# Tuning an antibody against a DUF5824 domain-containing protein

The target is a DUF5824 domain-containing protein, with this sequence: MAAPEKYQKMFGAERANKIYRRGLGAYYSSGSRPKMSAHQWAVARLKAHAKGKSTVKKADADLFRKKKA

The starting antibody Fv, with heavy (HC) and light (LC) chains each numbered sequentially, is: VH: QVQLVQSGGEVKKPGASVKVSCKASGYTLEFDPVSWVRQAPGQGLEWMGWIIEVFDVTKYAQKVQGRVSMTIDTHTSTANMELRSLRSDDTAVYYCAKQEIPIIPDEDHDDKYVWGQGTTVTVSS VL: DVVMTQSPLSLPVTLGQPASISCRSSQSLVGSGGNTWLSWFQQRPGQSPRRLIYKASNRASGVPDRFSGSGSGTDFTLKISRVEAEDVGVYYCMQDLQDPLTFGGGTKVEIK

Co-folded model of the target and the binder:
């Protein structure tokens, strides 16, 4: 499953999909709750990035660094 | 630290409506489930429903279904609960409670669960 | 709905002595991820509730280590190793496995 198109446009398709997959992984590793889905969790992570939350900025900082030559 | 500050107590007549607000100081409510829980005088806690803005989910307890509305204003970080067609058995202290979603799996902390101070609603003729 | 049953309803305790509160659920509170979705709350007189224990056995931040939770499946216990005057209040268990969220009936802890 891919990140919603809104977030692909916002972050670029590659970065958005990496964030999305990390959200799915977080759901299955420690975030799962009986009343929430993995997709909801992954979209919440993307939305947190769009809002600039510090927790996700720290966790996914590597996805936003420029590569060194 | 999250603090939830609720609107002041109200006295209402049967058949009226009440709106209770719950403001999160310095935080957004958009990502975290907000529950509304009430407590009649001398009684235990009764869950009324919850709203999760980021998921576009709202769920109400069957006992109040059809009479209650819950909303989140993300601009003002305020949760609102409206209860309509009030009856005397709606007399209670109404609490909002916020639960933090652990979006990041490697955070080493508890599932934060914060309550507002409560709002007394008295329904009497 | 998941029915939560607490005992005792009233628990008079001598200062410095242990206290133990029981909670039973009508069905297992273990979710698909292996977590047990049971919380304990303390409500001091005239105050809003405060969470003491989450996921059956984890102390919430700022909660003294004299509070401990144990149990699994359907049977749960909250223990206070040495009761202090500030521990007076009503204690509730709550399940967060499924909607509606349901609370136990409460246990009133008081100093005798």
């Amino acid at each position: 499953m891919a990140a919603p198109e809104k977030y692909q446009k916002m972050f670029g398709a590659e970065r958005a999909n990496k964030i999305y997959r990390r959200g799915l992984g977080a759901y299955y590793s420690s975030g799962s709750r009986p009343k929430m889905s993995a997709h909801q969790w992954a979209v919440a992570r993307l939305k947190a990035h769009a809002k600039g939350k510090s927790t996700v900025k720290k966790a996914d900082a590597d996805l936003f660094r420029k590569k060194k030559a | 630290q999250v603090q939830l500050v609720q609107s002041g107590g109200e006295v209402k007549k049967p058949g009226a409506s009440v709106k209770v607000s719950c403001k999160a100081s310095g935080y957004t409510l958009e990502f975290d489930p907000v529950s509304w829980v009430r407590q009649a005088p001398g009684q235990g806690l009764e869950w009324m429903g919850w709203i999760i803005e980021v998921f576009d989910v709202t769920k109400y307890a069957q006992k109040v279904q059809g009479r209650v509305s819950m909303t989140i204003d993300t601009h003002t970080s305020t949760a609102n609960m409206e209860l309509r067609s009030l009856r005397s058995d709606d007399t209670a202290v109404y609490y909002c409670a916020k639960q933090e979603i652990p979006i990041i799996p490697d955070e080493d902390h508890d599932d934060k669960y914060v309550w507002g101070q409560g709002t007394t609603v008295t329904v009497s003729s | 709905d998941v029915v939560m049953t607490q005992s005792p309803l009233s628990l008079p305790v001598t200062l410095g002595q242990p206290a133990s509160i029981s909670c039973r659920s009508s069905q297992s509170l273990v979710g698909s991820g292996g977590n047990t979705w049971l919380s304990w709350f303390q409500q001091r007189p005239g105050q809003s509730p405060r969470r003491l224990i989450y996921k059956a056995s984890n102390r919430a931040s700022g909660v003294p280590d004299r509070f401990s939770g144990s149990g699994s499946g359907t049977d749960f216990t909250l223990k206070i190793s040495r009761v202090e005057a500030e521990d007076v209040g009503v204690y509730y268990c709550m399940q967060d496995l499924q909607d509606p969220l349901t609370f136990g009936g409460g246990t009133k802890v008081e100093i005798k």

Every structure and every effect on binding described here comes from computation, not experiment.

## Round 1: HC F55E + LC L97Y + LC L101R

HC Phe55 rests against target Met36 and Gln40, LC Leu97 meets target Pro34, and LC Leu101 grazes target Lys35. Is this variant a weaker or stronger partner?

Much weaker, the prediction says. No reliable binding arrangement emerges, so there are no new contacts to inspect. Swapping an aromatic ring for a charge beside a greasy methionine is one plausible cost.

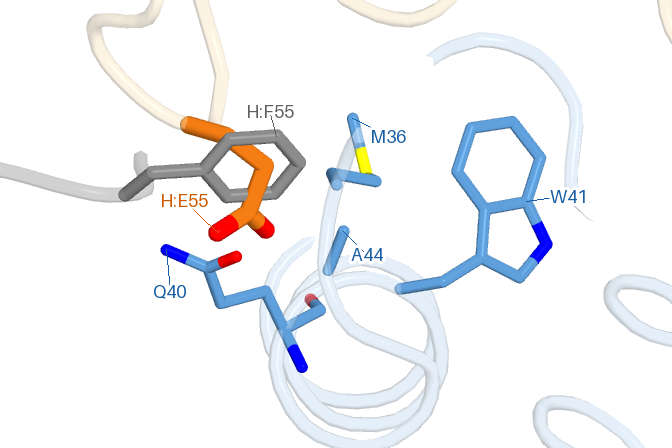
HC F55E beside target Met36, Gln40, Trp41 and Ala44, with the old side chain gray, the new one orange and target residues blue. In every panel, a dashed line is a polar contact in that particular model; a bond that most other predictions lack is treated as absent in the text.

## Round 2: HC I101T + HC I103F

In CDR-H3, HC Ile101 leans on target Trp41, while HC Ile103 lies against target Arg45 and makes a backbone hydrogen bond to it. Do these mutations loosen the antibody's hold?

Yes, the predicted hold drops sharply, and the complex cannot be placed with confidence. Threonine may offer too little nonpolar surface, or phenylalanine too much bulk.

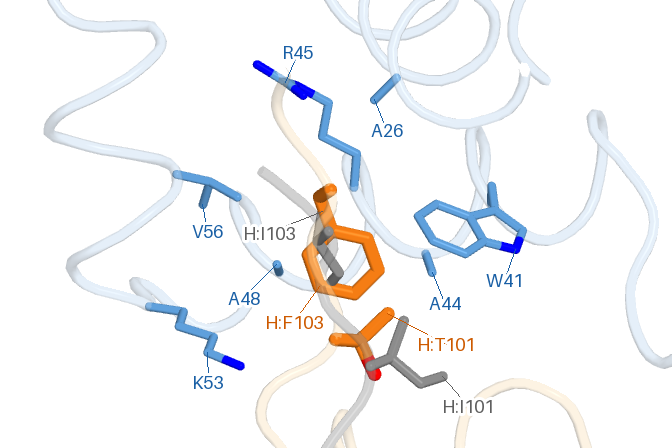
HC I101T and I103F, with target residues including Trp41, Arg45 and Val56.

## Round 3: HC V54P + HC I101N + LC L101I

HC Val54 contacts target Ala44 and Lys47, HC Ile101 sits on target Trp41, and LC Leu101 just reaches target Lys35. Is binding preserved?

No, predicted binding is greatly reduced, with no trustworthy structure. A second polar replacement at HC 101 hints that the site prefers hydrocarbon, although proline could also distort CDR-H2.

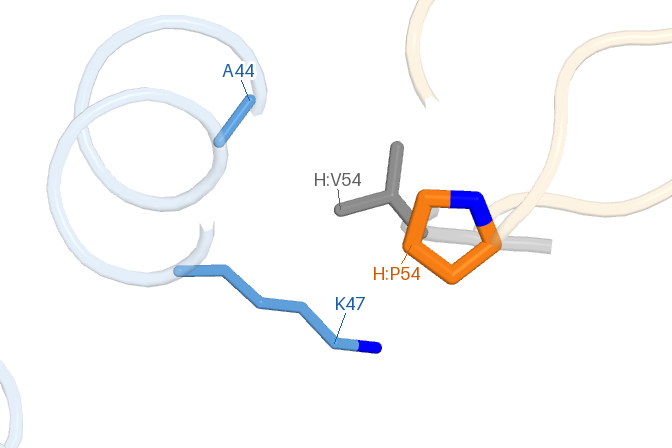
HC V54P next to target Ala44 and Lys47.

## Round 4: HC E30P + HC F31L + HC F55G

HC Glu30 forms a salt bridge with target Lys47, and HC Phe31 lies against target Lys47, Ala48 and Lys53. HC Phe55 covers target Met36 and Gln40. Does replacing all three enhance binding?

No, computed binding is severely diminished, and the antibody's position becomes uncertain. Losing a complementary charge and two rings at once probably strips away too much.

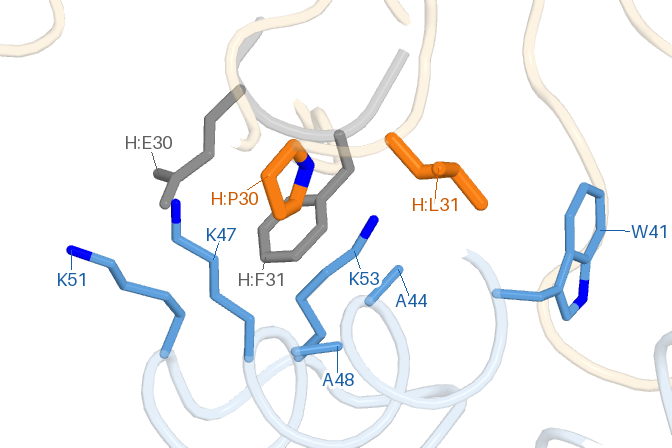
HC E30P and F31L near target Lys47, Ala48, Lys51 and Lys53, with the variant overlaid on the earlier design's pose.

## Round 5: HC P33I + HC H109Y + LC P100A

HC Pro33 only brushes target Met36, and neither HC His109 nor LC Pro100 touches the target consistently. Is this variant better, worse or the same as the current lead, still the starting design?

Far better, by prediction, and all three mutations carry forward. HC Ile33 now packs against target Lys35, and HC Ile103 gains a backbone hydrogen bond to target Trp41. HC Val54 loses target Lys47, and LC Asp99 loses its salt bridge to target Lys35.

The other two new residues make no steady contact. Isoleucine's packing may explain the gain, but removing two prolines could also let the loops settle differently, so no single mutation earns the credit.

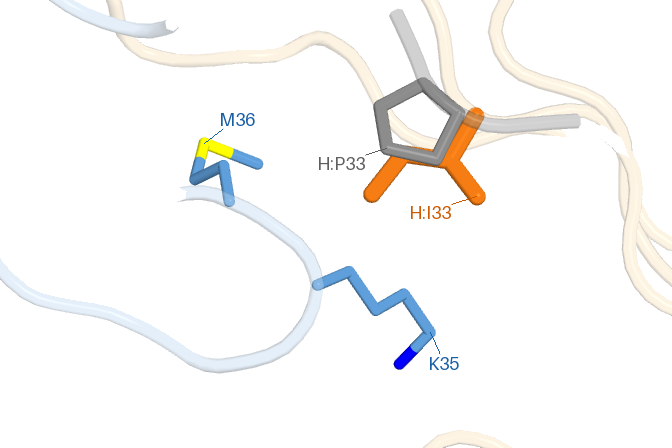
HC P33I alongside target Lys35 and Met36.

## Round 6: HC Y27F + HC Q99R

In the current lead, neither HC Tyr27 nor HC Gln99 has a lasting target contact. Does changing them make a weaker binder?

Yes, it is predicted to be weaker. HC Phe27 stays out of contact, while HC Arg99 lands near target Lys35. Repulsion between those positive charges likely outweighs a new backbone hydrogen bond between LC Gln98 and the same lysine.

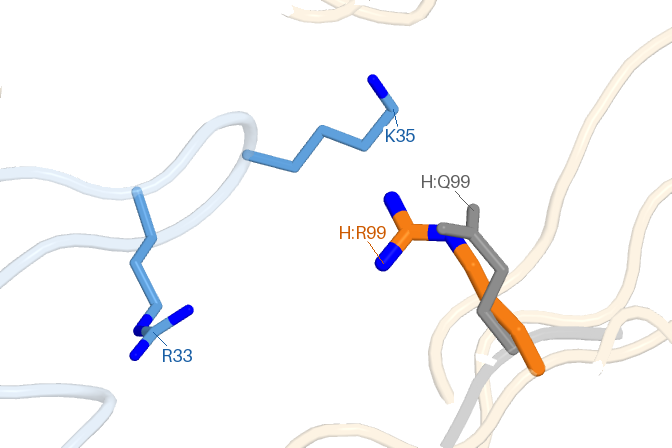
HC Q99R with target Arg33 and Lys35.

## Round 7: HC T28N + LC W37F

HC Thr28 makes no regular contact, whereas LC Trp37 presses against target Arg33 and Pro34. Is the variant a weaker or stronger partner?

Weaker, as modelled. LC Phe37 keeps target Arg33 but trades Pro34 for Gly31, and HC Asn28 remains unengaged. CDR-H2 gains some packing, yet HC Ile103 loses its hydrogen bond to target Trp41. The smaller ring may shift how the antibody sits.

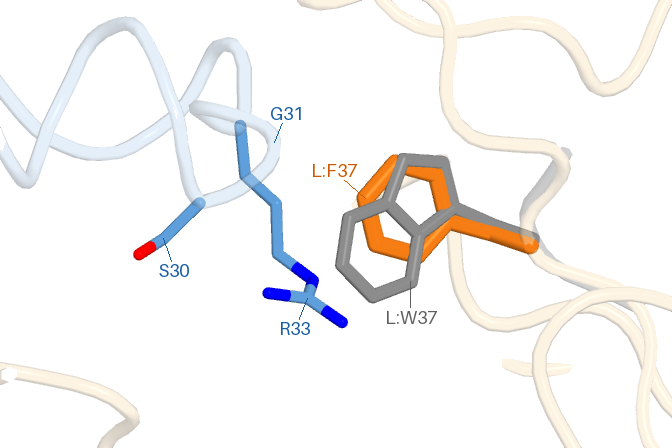
LC W37F near target Ser30, Gly31 and Arg33, with the old binder overlaid on the new pose.

## Round 8: HC I101L + HC D110E

HC Ile101 now rests on target Met36, and HC Asp110 has no stable partner on the target. Do these conservative mutations reduce the antibody's hold?

No, the predicted hold becomes firmer, and both join the current lead. HC Leu101 contacts target Pro34 and Trp41, while HC Glu110 makes no steady contact. HC Trp50 and Ile52 also settle onto target Pro34, and HC Phe55 reaches target Trp41. In exchange, HC Trp50 leaves target Lys35 and HC Ile103 loses its hydrogen bond to target Trp41.

Leucine is as greasy as isoleucine but branches farther from the backbone, which may let this nonpolar cluster fit more snugly.

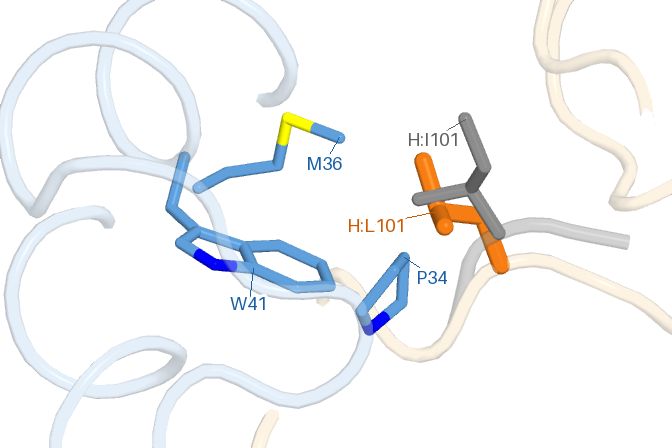
HC I101L among target Pro34, Met36 and Trp41.

## Round 9: HC V57F + HC P105S + LC L97Q

HC Val57 touches target Met36, HC Pro105 sits on target Ala26 and Ser29, and LC Leu97 skims target Arg33. Is binding preserved?

No, it is predicted to fall. HC Phe57 retains target Met36, but HC Ser105 only grazes the surface and LC Gln97 drops out of contact. LC Asp99 also loses its hydrogen bond to the target Lys35 backbone. New contacts at HC Ile103 apparently fail to compensate.

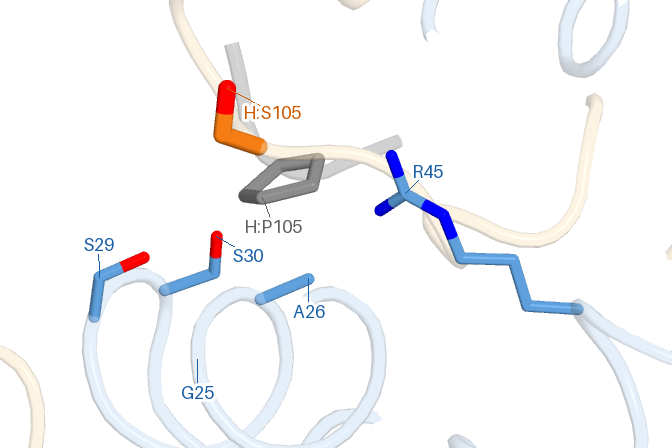
HC P105S with target residues including Ala26, Ser29 and Arg45.

## Round 10: HC V54F + HC P102M + HC P105S

HC Val54 meets target Ala44, HC Pro102 lies on target Trp41, and HC Pro105 covers target Ala26 and Ser29. Is binding enhanced?

No, it is heavily diminished in the prediction, which finds no convincing complex. The prolines may hold CDR-H3 in shape, and phenylalanine may crowd the target helix, but the effects cannot be separated.

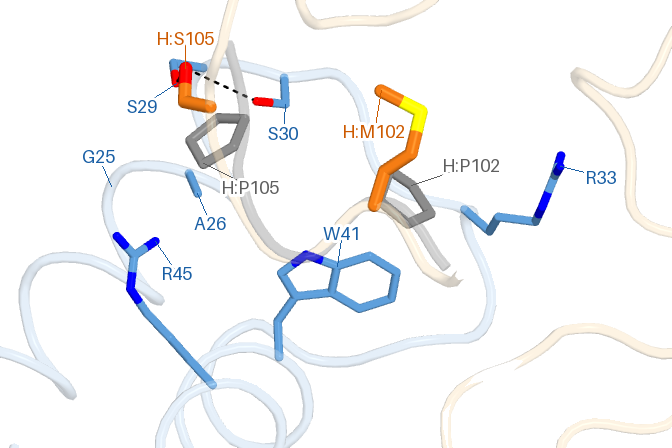
HC P102M and P105S around target Ala26, Ser29, Trp41 and Arg45.

## Round 11: HC I33V + HC I52S + LC L97R

HC Ile52 packs against target Pro34, which HC Ile33 now touches only lightly. LC Leu97 brushes target Arg33. Is this variant better, worse or the same?

Far worse, as computed. HC Ser52 loses contact, and HC Val33 and LC Arg97 hardly reach the target. HC Leu101 leaves target Trp41, and CDR-L3 loses hydrogen bonds to target Arg33 and Lys35. Shrinking the isoleucines probably loosens the nonpolar cluster, while arginine adds positive charge near an already basic loop.

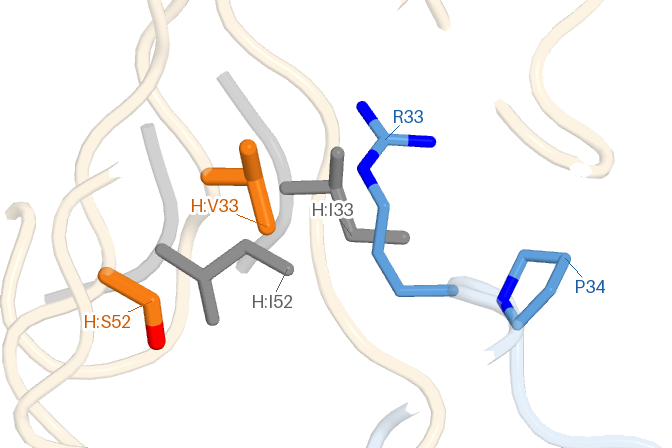
HC I33V and I52S beside target Arg33 and Pro34.

## Round 12: HC V57W + LC G33L

HC Val57 rests on target Met36, and LC Gly33 lies just within reach of target Tyr28 and Gly31. Does enlarging both make a weaker binder?

Yes, a much weaker one is predicted. LC Leu33 packs against those same neighbours, and HC Trp57 moves to target Lys35. However, HC Trp50, Ile52 and Leu101 all lose target Pro34. Extra bulk seems to buy local contact at the cost of the central fit.

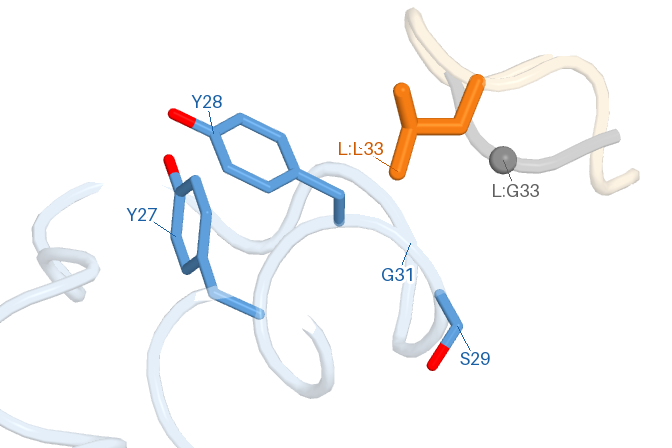
LC G33L near target Tyr27, Tyr28, Ser29 and Gly31.

## Round 13: HC V54F + HC F55Y

HC Val54 touches target Ala44, and HC Phe55 nestles among target Met36, Gln40, Trp41 and Ala44. Is the variant a weaker or stronger partner?

Far weaker, by prediction, with no dependable structure. Both variants containing HC V54F end this way, suggesting limited room there, though burying tyrosine's hydroxyl could also be costly.

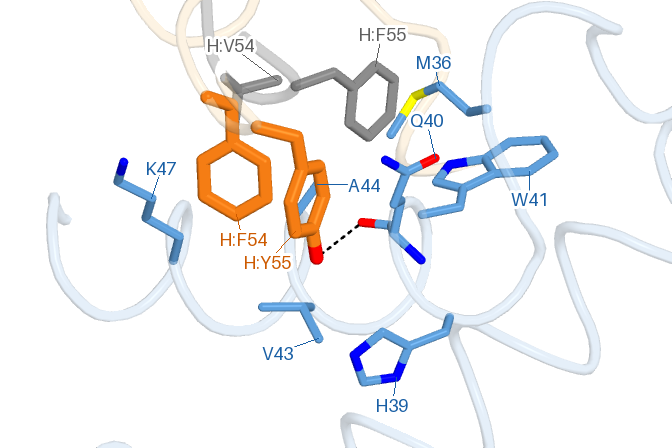
HC V54F and F55Y facing target residues including Met36, Gln40, Trp41 and Ala44.

## Round 14: HC E30S + HC F31L

HC Glu30 pairs with target Lys47 and Lys51, while HC Phe31 lies against both, plus target Ala48 and Lys53. Do these mutations reduce the hold?

Yes, the modelled hold is greatly reduced. HC Ser30 cannot form the salt bridges, HC Leu31 misses target Lys51, and CDR-H2 loses packing at target Pro34. HC Glu53 picks up a salt bridge to target Lys47, but that seems a poor substitute for the original acid and ring.

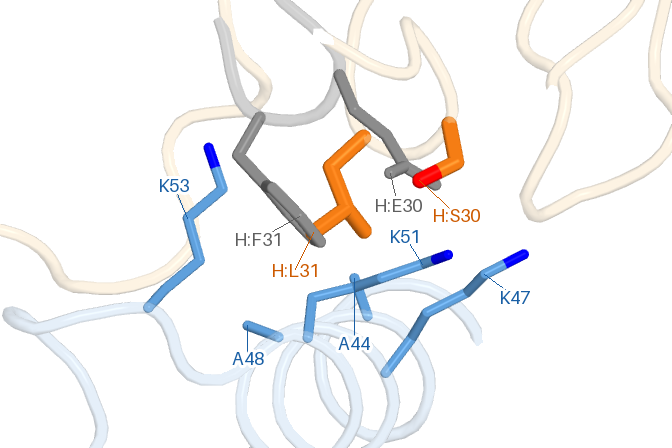
HC E30S and F31L with target Lys47, Ala48, Lys51 and Lys53.

## Round 15: HC P105Q + LC S32N

HC Pro105 contacts target Ala26 and Ser29, and LC Ser32 grazes target Gly31. Is binding preserved?

No, computed binding is reduced. HC Gln105 keeps only target Ala26. LC Asn32 adds a backbone hydrogen bond with target Ser32, and HC Ile103 gains contacts, but HC Trp50, Ile52 and Leu101 come away from target Pro34. That packing appears to be worth more than the additions.

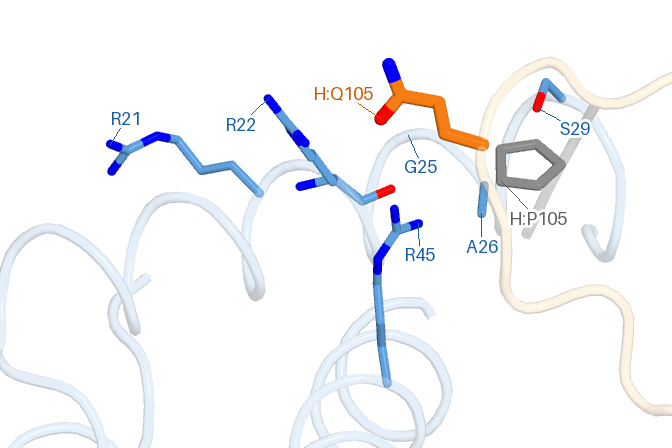
HC P105Q amid target residues including Arg22, Ala26, Ser29 and Arg45.

## Round 16: HC F55S + LC L97Q

HC Phe55 spans target Met36, Gln40, Trp41 and Ala44, while LC Leu97 makes glancing contact with target Arg33. Do polar replacements enhance binding?

No, predicted binding falls steeply. HC Ser55 keeps target Met36 and Gln40 but not Trp41 or Ala44, and LC Gln97 disengages. Nearby packing rearranges, and HC Glu100 loses its salt bridge to target Lys53. The missing ring is the likelier cause, given how little LC Leu97 touches.

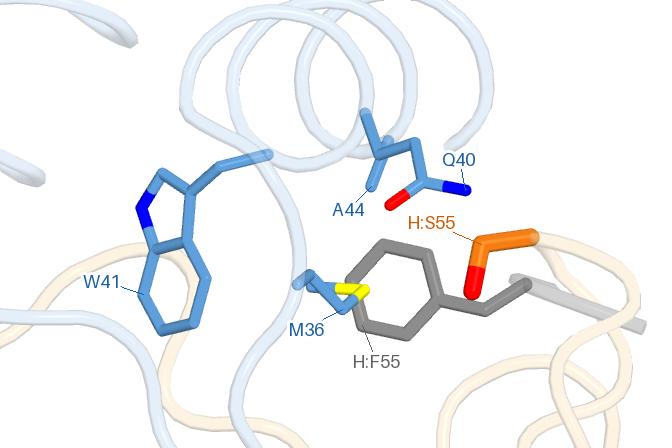
HC F55S beside target Met36, Gln40, Trp41 and Ala44.

## Round 17: HC I33T + LC D99Y

HC Ile33 skims target Pro34. LC Asp99 lies against target Lys35 and hydrogen bonds to its backbone. Is this variant better, worse or the same as the current lead?

Much worse, the calculation suggests. HC Thr33 has no steady contact, LC Tyr99 merely brushes target Met36, and CDR-H2 loses packing at target Pro34 and Ala44. A short, acidic aspartate probably anchors this basic loop in a way tyrosine cannot.

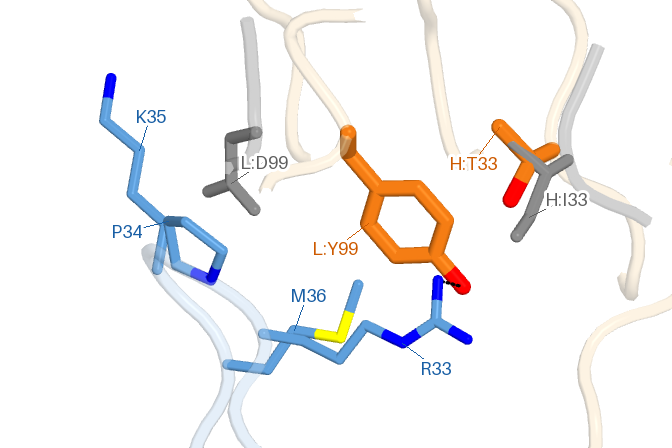
HC I33T and LC D99Y along target Arg33, Pro34, Lys35 and Met36.

## Round 18: HC E30R + HC P105A + LC L97I

HC Glu30 bridges to target Lys47 and Lys51, HC Pro105 rests on target Ala26 and Ser29, and LC Leu97 just reaches target Arg33. Do these mutations make a weaker binder?

Yes, far weaker by prediction. HC Arg30 touches target Lys51 but puts positive charge beside both lysines. HC Ala105 retains only target Ala26, LC Ile97 grazes target Pro34, and CDR-H2 loses packing. Turning attraction into repulsion is the most likely problem.

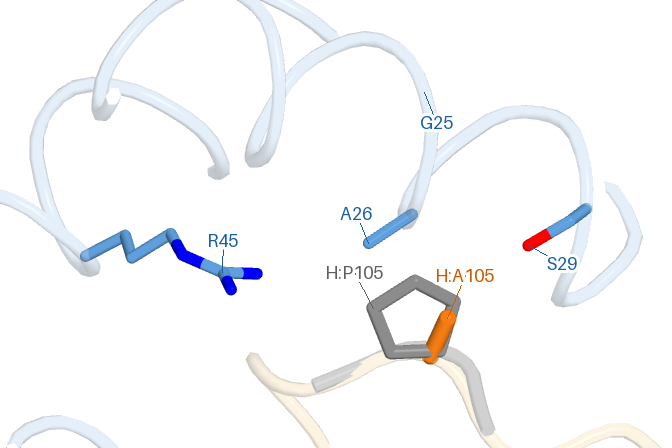
HC P105A with target Gly25, Ala26, Ser29 and Arg45.

## The final design: HC P33I + HC I101L + HC H109Y + HC D110E + LC P100A

The best design overall comes from round 8 and includes the mutations of round 5. It is predicted to bind far better than the start, with a confidently modelled interface.

Its sequence is: VH: QVQLVQSGGEVKKPGASVKVSCKASGYTLEFDIVSWVRQAPGQGLEWMGWIIEVFDVTKYAQKVQGRVSMTIDTHTSTANMELRSLRSDDTAVYYCAKQELPIIPDEDYEDKYVWGQGTTVTVSS VL: DVVMTQSPLSLPVTLGQPASISCRSSQSLVGSGGNTWLSWFQQRPGQSPRRLIYKASNRASGVPDRFSGSGSGTDFTLKISRVEAEDVGVYYCMQDLQDALTFGGGTKVEIK

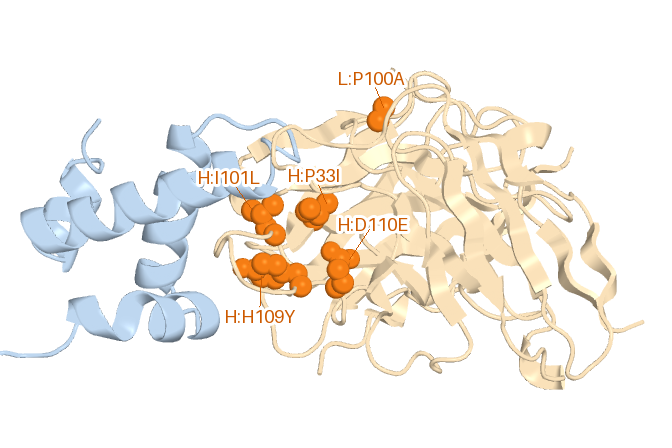
The whole final complex, with the target pale blue, the binder pale orange and side chains that differ from the start as orange spheres.

## What this target wants from a binder

The predictions favor a closely fitted nonpolar centre over target Pro34, Met36, Trp41 and Ala44. HC Trp50, Ile52 and Leu101 gather around target Pro34, while HC Phe55, Leu101 and Pro102 cover target Trp41. Compact valines suit HC 54 and 57, and isoleucine appears to suit HC 33. Farther along CDR-H3, HC Ile103, Ile104 and Pro105 extend the nonpolar contact across the target's helices.

Around that centre, they favor acids facing basic residues: HC Glu30 for target Lys47 and Lys51, HC Glu100 for target Lys53, LC Asp96 for target Arg33, and LC Asp99 at the backbone of target Lys35. Aromatic HC Phe31 and LC Trp37 give long lysine and arginine side chains a flat surface to lie on.

Because every round combines mutations, the warnings are inferences. The predictions favor avoiding positive charge at HC 30 and 99, polar replacements at HC 52, 55 and 101, large rings at HC 54 and 57, and the loss of HC Pro105. They also favor keeping the packing around target Pro34 over adding contacts elsewhere.